A minibinder against an antirestriction protein from Marinobacter

The binder covers a mixed surface of helix, strand and loop on an antirestriction protein from Marinobacter, where phenylalanine and proline rings lie among charged side chains.

Target sequence: MSATAPCLSSAPASVFKFRKAAFPDYLSAYRAEIEQTVFSVMAEWQPQFRGAQWLYLATNSAGFFMEPVINERLKLFNPRNLVAVRADATTAGMALSLVAFTRLGCFTGDPVFYTAYNRLWLDAMDSANANDIKRLIA

Starting binder, 84 residues: NDEFSEEEIEEMKRISIKFQLKRLKELEKKAERLRKKNGGKLTKKQKAKVKYYYNISKKAAVNAGLSAKKFEKLGKKILKWLKE

Predicted structure:
Amino acid sequence: MSATAPCLSSAPASVFKFRKAAFPDYLSAYRAEIEQTVFSVMAEWQPQFRGAQWLYLATNSAGFFMEPVINERLKLFNPRNLVAVRADATTAGMALSLVAFTRLGCFTGDPVFYTAYNRLWLDAMDSANANDIKRLIA
Amino acid sequence: NDEFSEEEIEEMKRISIKFQLKRLKELEKKAERLRKKNGGKLTKKQKAKVKYYYNISKKAAVNAGLSAKKFEKLGKKILKWLKE
Repeated sequence: MSATAPCLSSAPASVFKFRKAAFPDYLSAYRAEIEQTVFSVMAEWQPQFRGAQWLYLATNSAGFFMEPVINERLKLFNPRNLVAVRADATTAGMALSLVAFTRLGCFTGDPVFYTAYNRLWLDAMDSANANDIKRLIA
Repeated sequence: NDEFSEEEIEEMKRISIKFQLKRLKELEKKAERLRKKNGGKLTKKQKAKVKYYYNISKKAAVNAGLSAKKFEKLGKKILKWLKE
């Protein structure tokens, strides 16, 4: 049997981490609350934000996040920890979604938000932008 | 490149305070409407929600440089309604 494992991949793992998806069934009871909270955190971090279309994305560890459709880096400032970051839309979306799950978990007490947070966190911390996400959500 | 100047940080703090004071005023208006709808008091669930968002806004504004006493003064109606 070959000691060199078969060629496992012709593309970097990061190419396949995030894909467009439907809003996940297990969070569907909270769809409006999740969206409103993501939008609220975005407005807090960039009060001059004028809105965007939003994508729903799935991650390899069954995580979910919302991403604004923006073609430029965003200047984000989290006033609750004084962190300022220039972030692309994907980094912003993951950070916003992690914070939204934290807030909803605290407010509702529903363990589903712990599940949502942990699933997203695993892939966010494996991403190229893990440090910026970690700083924003700390 | 990726760094922000001291002036940029201070501007972001000022913008953030202004935003949080606007949010505080909006929260007051929403709480007032809910009180009137309920005949003069917030329900237990409504108090929890109002308190949670009040504290988020307060933390953000105070970290950005607004005095806690000034924020509390501006939020005195909300604080009163939470105790009812």

All structures and outcomes here are computed, and none has been checked by experiment. Each trial mutates the best binder so far, called the template, and its mutations are kept only where stated.

Trial 1 is Ala48His/Asn63Tyr, in the binder's second helix. Ala48 grazes target Phe107, and Asn63 hydrogen-bonds to the backbone of target Pro79 and Arg80. The result is a large predicted loss. His48 meets Phe107 and Tyr63 lies against Arg80, but the backbone bonds disappear, which may cost more than the added packing returns.

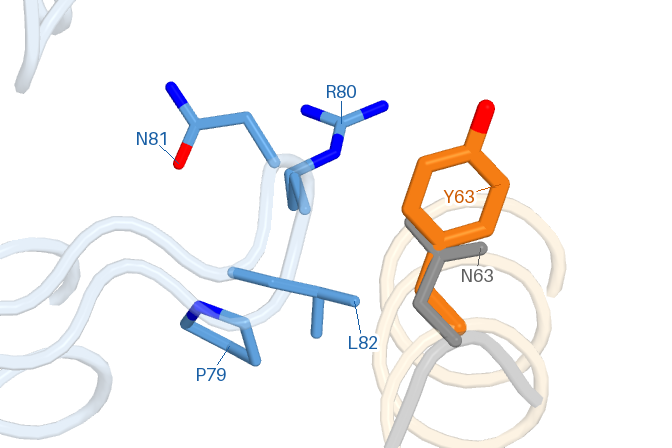
Asn63Tyr, with the old side chain gray, the new one orange and target Pro79 to Leu82 blue. Each close-up shows one of several predicted models, with close polar atoms joined by dashes; the discussion ignores those that don't recur across predictions.

Trial 2 makes Phe4Glu/Arg23Tyr. Phe4, in the binder's N-terminal loop, rests on target strand residues Lys75, Ala84, Val85 and Arg86. Arg23, in the first helix, hydrogen-bonds to target Ser40 and pairs with Glu44. The calculation strongly disfavors the variant. No reliable complex emerges, so neither mutation can be singled out.

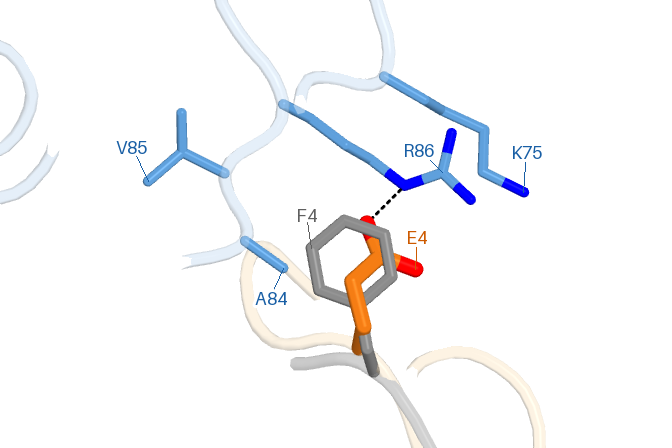
Phe4Glu beside target Lys75, Ala84, Val85 and Arg86.

Trial 3 combines Ser16Gln/Lys49Tyr/Ser57Asn. Ser16, in the first helix, touches target Phe77 and Pro79; in the second, Lys49 touches target Phe107 and Ser57 has no lasting contact. Predicted binding is stronger, and this becomes the template. Gln16 keeps both contacts and hydrogen-bonds to the backbone of target Glu44, Tyr49 stays on Phe107, and Asn57 remains unengaged. Glutamine's reach may explain the gain, which comes despite a lost salt bridge at binder Arg23, but its share is not isolated.

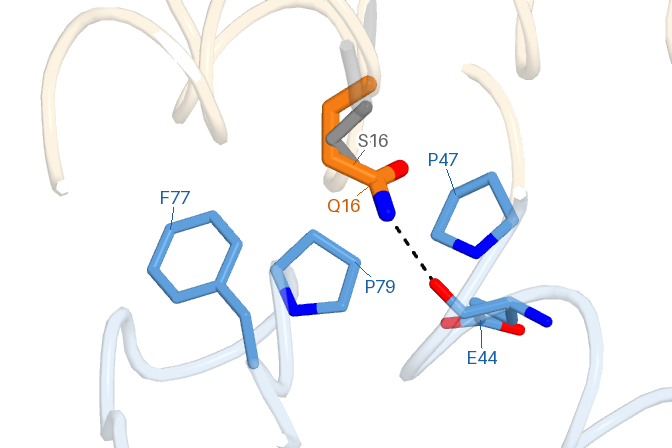
Ser16Gln among target Glu44, Pro47, Phe77 and Pro79.

Trial 4 is Asp2Glu/Tyr52Ile. Loop residue Asp2 has no steady partner in this template, while Tyr52, in the second helix, contacts target Arg103 and Cys106. Predicted binding is essentially unchanged. Glu2 forms a salt bridge with target Arg73 and Ile52 shifts to target Phe107. A charge pair near a chain end may be too mobile to add much.

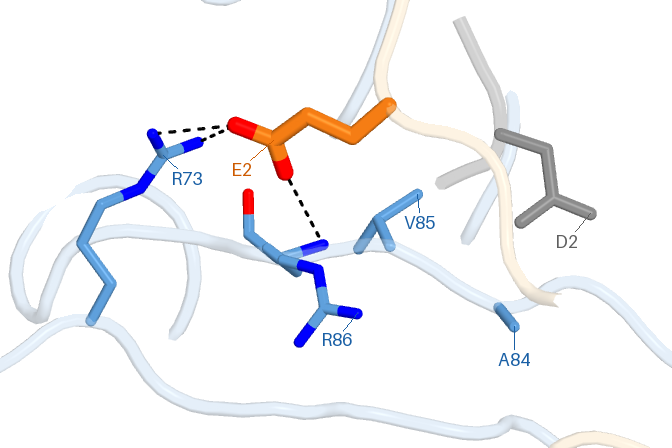
Asp2Glu near target Arg73 and Arg86.

Trial 5, Phe4Gln/Lys13Asn, replaces the ring on the target strands and a first-helix lysine touching target Phe77. A large predicted loss follows. The binder cannot be placed with confidence, so loss of the aromatic packing is only a plausible cause.

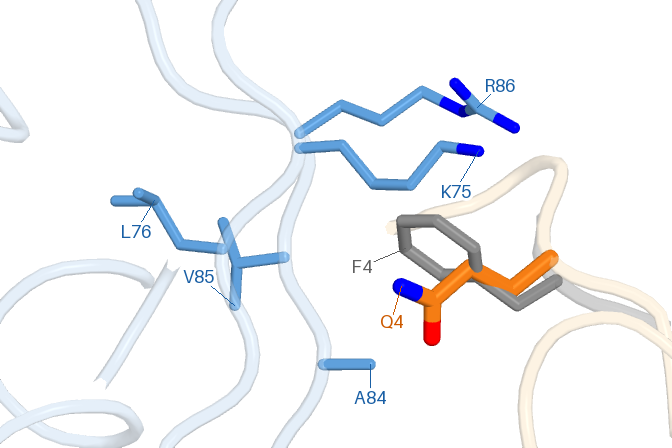
Phe4Gln, laid onto the template's pose, near target Lys75 and Ala84 to Arg86.

Trial 6 introduces Met12Glu/Asn63Asp. Met12, in the first helix, lies against target Lys75 and Phe77; Asn63 bonds to the target loop's backbone and touches Leu82. Predicted binding is much weaker. Glu12 pairs with Lys75 and retains Phe77, but Asp63 hardly meets the target. Aspartate cannot donate hydrogen bonds to backbone carbonyls as asparagine can, a likely source of the loss.

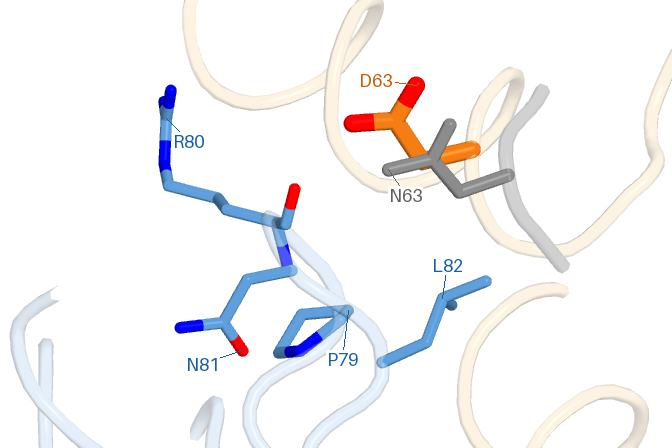
Asn63Asp beside target Pro79 to Leu82.

Trial 7 is Phe19Leu/Arg23Lys/Tyr53Gln. Phe19, in the first helix, covers target Ala43, Glu44 and Pro47, Arg23 bonds to target Ser40, and second-helix Tyr53 skims target Thr37 and Arg103. The set is heavily disfavored by the calculation. Leu19 keeps only Pro47, and Lys23 and Gln53 hold no steady contact, suggesting that the smaller side chains fall short of the target helices.

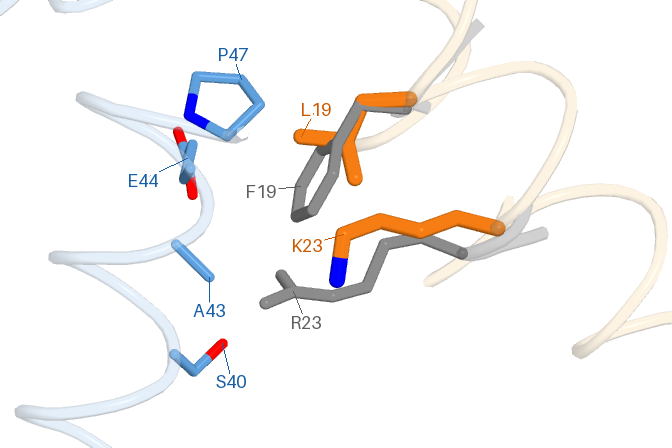
Phe19Leu/Arg23Lys facing target Ser40, Ala43, Glu44 and Pro47.

Trial 8 makes Met12Phe/Tyr49Lys/Ile56Leu. Met12 touches target Lys75 and Phe77, Tyr49 target Phe107, and second-helix Ile56 target Arg80 and Arg103. The prediction stays about level. All these contacts survive, and Phe12 adds target Ala84. Each replacement apparently supplies enough nonpolar surface, lysine through its hydrocarbon stem.

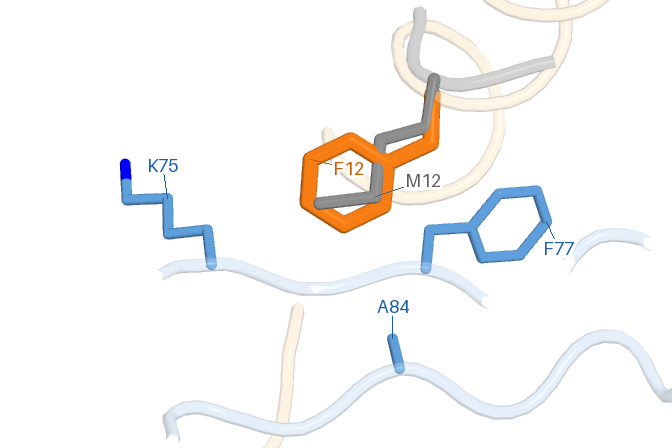
Met12Phe beside target Lys75, Phe77 and Ala84.

Trial 9 is Phe4Trp/Glu8Trp/Ile15Trp. Phe4 sits on the target strands, while in the first helix Glu8 pairs with target Arg86 and Ile15 touches target Pro47. The predicted loss is large. Trp4 keeps the strand contacts and Trp8 trades its salt bridge for packing, but binder Trp15 and Phe19 both lose Pro47. Three bulky rings may keep the helix from seating.

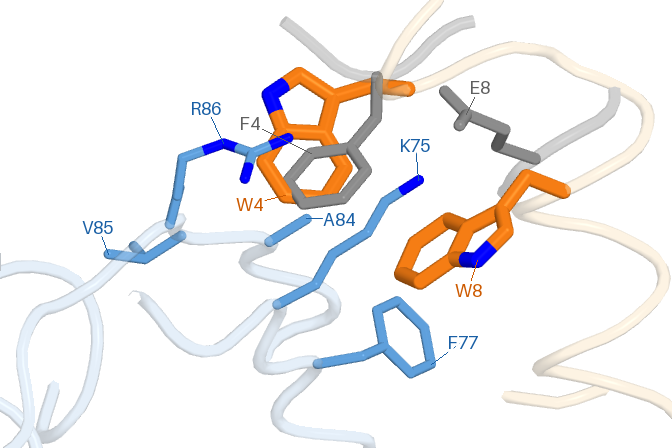
Phe4Trp/Glu8Trp with target Lys75, Phe77 and Ala84 to Arg86.

Trial 10 brings Gln16Leu/Tyr52Phe. Gln16 links the backbone of target Glu44 with Phe77 and Pro79, and Tyr52 touches target Arg103 and Cys106. Predicted binding is weaker. Leu16 retains only Pro79, and Phe52 only Arg103. Leucine's inability to make the side-chain hydrogen bond probably contributes.

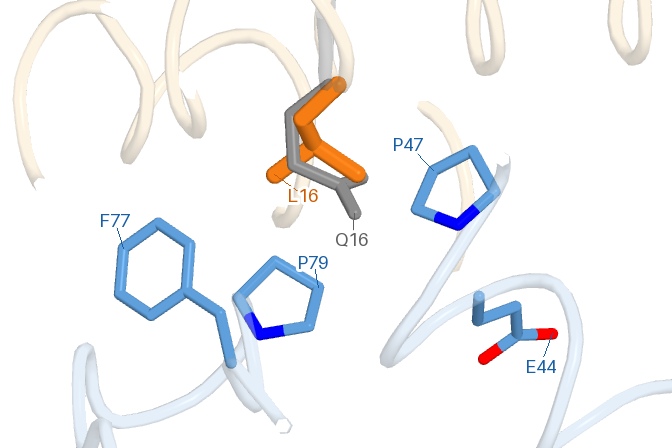
Gln16Leu among target Glu44, Pro47, Phe77 and Pro79.

Trial 11 is Ala48Arg/Tyr52Ile. Ala48 scarcely reaches target Phe107, while Tyr52 lies against target Arg103 and Cys106. The calculation favors the pair, which is carried into the template. Arg48 rests on Phe107 and hydrogen-bonds to the backbone of Cys106 and Phe107, Ile52 touches both, and binder Arg23 regains its salt bridge to target Glu44. Since Tyr52Ile brings no net gain alongside Asp2Glu, arginine's long reach and donor groups likely matter, alone or together with the isoleucine.

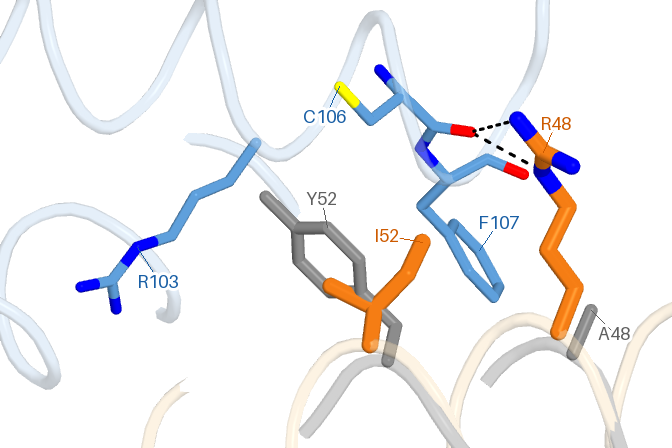
Ala48Arg/Tyr52Ile facing target Arg103, Cys106 and Phe107.

Trial 12, Ile15Phe/Phe19Asp, alters two residues on target Pro47, with Phe19 also covering Ala43 and Glu44. Predicted binding is far weaker. Phe15 moves to target Gln48, Asp19 only brushes Pro47, and binder Arg23 loses its bonds to target Ser40 and Glu44. A carboxylate in place of the ring probably both removes packing and repels Glu44.

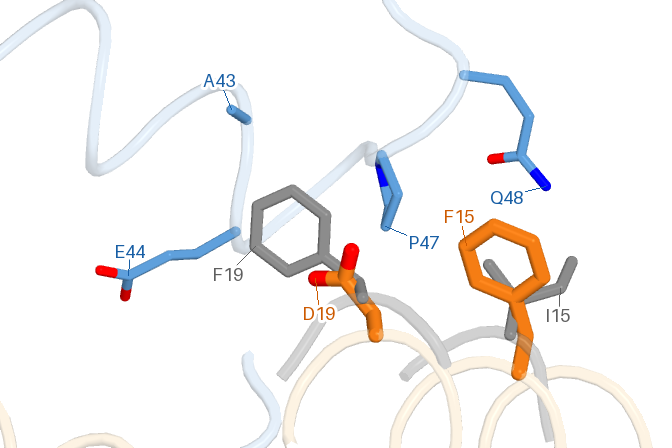
Ile15Phe/Phe19Asp near target Ala43, Glu44, Pro47 and Gln48.

Trial 13 makes Phe4Gln/Tyr53Asp, changing the ring on the target strands and a tyrosine that skims target Thr37 and Arg103. This gives a large predicted loss. Gln4 hydrogen-bonds to the backbone of target Val85 but leaves Lys75, and Asp53 makes little contact. The new bond seemingly cannot make up for removing two aromatic rings.

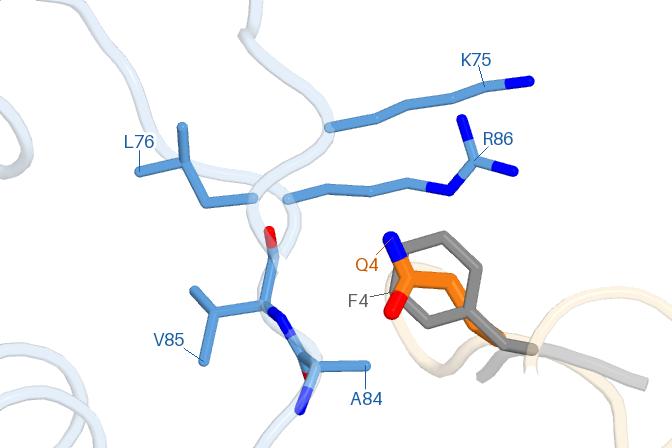
Phe4Gln beside target Lys75 and Ala84 to Arg86.

Trial 14 is Arg48Ala/Asn63Asp. Both original residues bond to target backbone, Arg48 at Cys106 and Phe107, Asn63 at Pro79 and Arg80. The variant is strongly disfavored by the calculation. It finds no dependable placement, perhaps because the second helix loses two widely spaced attachments at once.

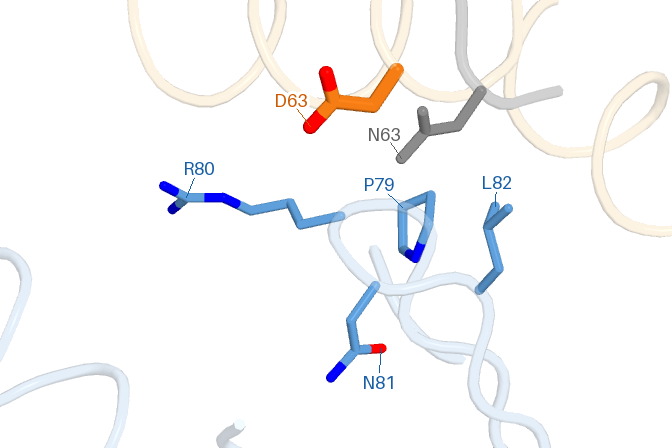
Asn63Asp near target Pro79 to Leu82.

Trial 15 introduces Glu8Leu/Ile56Gln. Glu8 pairs with target Arg86, and Ile56 spans target Arg80 and Arg103. Predicted binding weakens sharply. Leu8 makes only glancing contact, while Gln56 hydrogen-bonds to Arg80 but gives up Arg103. Both the lost charge pair and the reduced nonpolar packing may count.

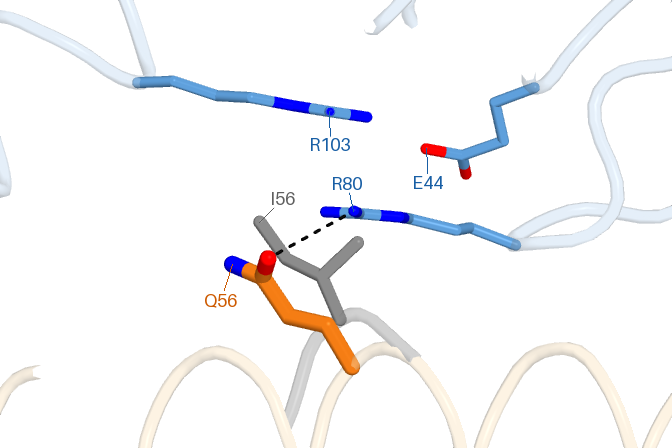
Ile56Gln among target Glu44, Arg80 and Arg103.

Trial 16 is Met12Glu/Val62Ile. Met12 now touches only target Phe77, and second-helix Val62 has no regular target partner. The calculation shows no clear preference. Glu12 keeps Phe77 and pairs with target Lys75, while Ile62 stays unengaged. This tolerance points to Asn63Asp as the main cause of the loss in trial 6.

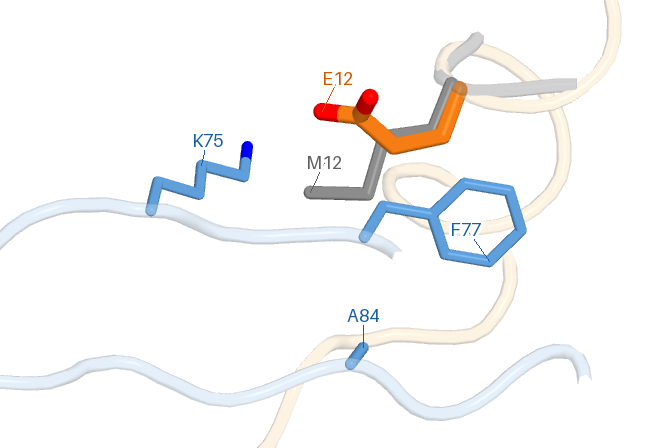
Met12Glu beside target Lys75, Phe77 and Ala84.

Trial 17, Ile56Val/Lys59Met, changes two second-helix residues on target Arg80, with Ile56 also reaching Arg103. The outcome is a predicted loss. Met59 keeps its contact, but Val56 hardly reaches the target. As leucine is tolerated here in trial 8, valine may simply be too short.

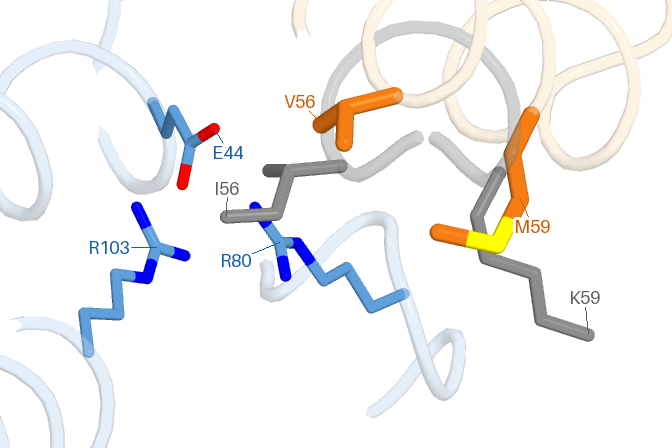
Ile56Val/Lys59Met near target Glu44, Arg80 and Arg103.

Trial 18 makes Phe4Leu/Tyr53Gln. Phe4 lies across the target strands, and Tyr53 lightly meets target Thr37 and Arg103. Predicted binding is much weaker. Leu4 keeps the same partners and Gln53 gives up little, so local contacts do not explain the result. Elsewhere, binder Arg23 and Arg48 each lose bonding to the target, hinting at a shift of the whole binder.

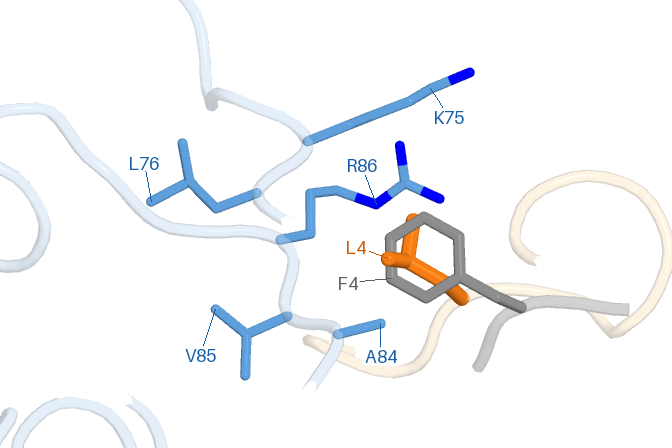
Phe4Leu beside target Lys75 and Ala84 to Arg86.

Trial 19 combines Gln16Asn/Arg48Gln/Tyr49Met. Gln16 contacts target Glu44, Phe77 and Pro79, Arg48 bonds to target Cys106 and Phe107, and Tyr49 leans on Phe107. A large predicted loss results. Asn16 preserves its contacts, whereas binder Gln48 and Met49 both disengage, so release of the Phe107 patch is the likelier cause.

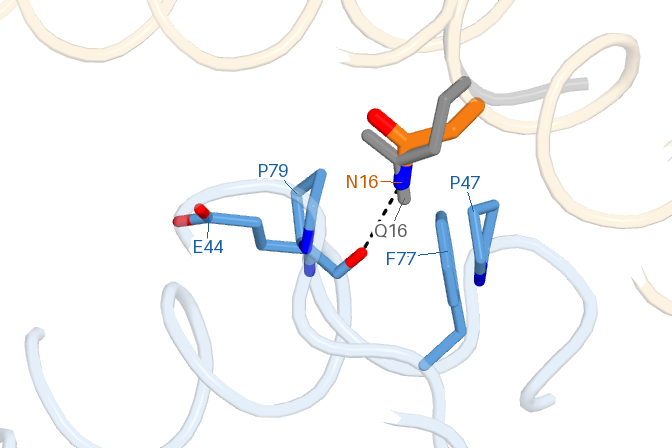
Gln16Asn among target Glu44, Pro47, Phe77 and Pro79.

The best design overall is the template from trial 11, carrying Ser16Gln/Ala48Arg/Lys49Tyr/Tyr52Ile/Ser57Asn. Its predicted binding is stronger than that of the starting binder, and its interface is modelled with confidence.

Final sequence: NDEFSEEEIEEMKRIQIKFQLKRLKELEKKAERLRKKNGGKLTKKQKRYVKIYYNINKKAAVNAGLSAKKFEKLGKKILKWLKE

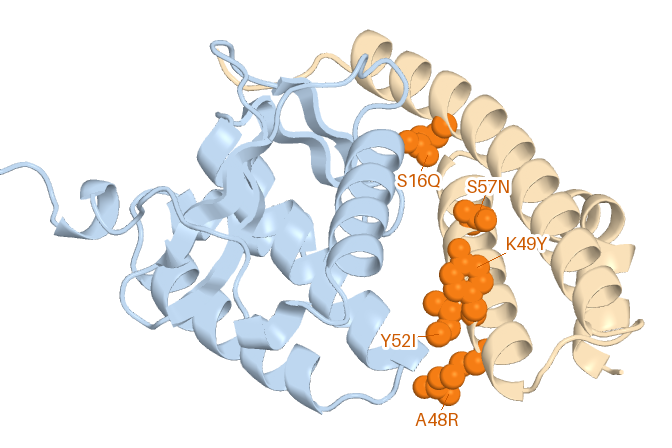
The final complex, target pale blue and binder pale orange, with side chains that differ from the start as orange spheres.

The predictions favor a binder that combines fitted nonpolar packing with hydrogen bonds to the target's backbone. The packing comes from binder Phe4 on the target strands, Ile15 and Phe19 around target Pro47, and isoleucine or leucine at 56 between target Arg80 and Arg103. The backbone bonds run from binder Gln16 to target Glu44, Arg23 to Ser40, Arg48 to Cys106 and Phe107, and Asn63 to Pro79 and Arg80. Binder Glu8 adds a salt bridge to target Arg86, while binder positions 2, 12, 49, 52 and 62 accept some variety.

The calculation disfavors designs that replace the phenylalanines at binder positions 4 and 19, remove those hydrogen-bond donors, crowd the N-terminal region with tryptophans, or make position 56 short or polar. Binder Tyr53 is also worth keeping, since every variant lacking it shows a large predicted loss despite its slight contact. Because the mutations always come in groups, each single-position preference remains an inference.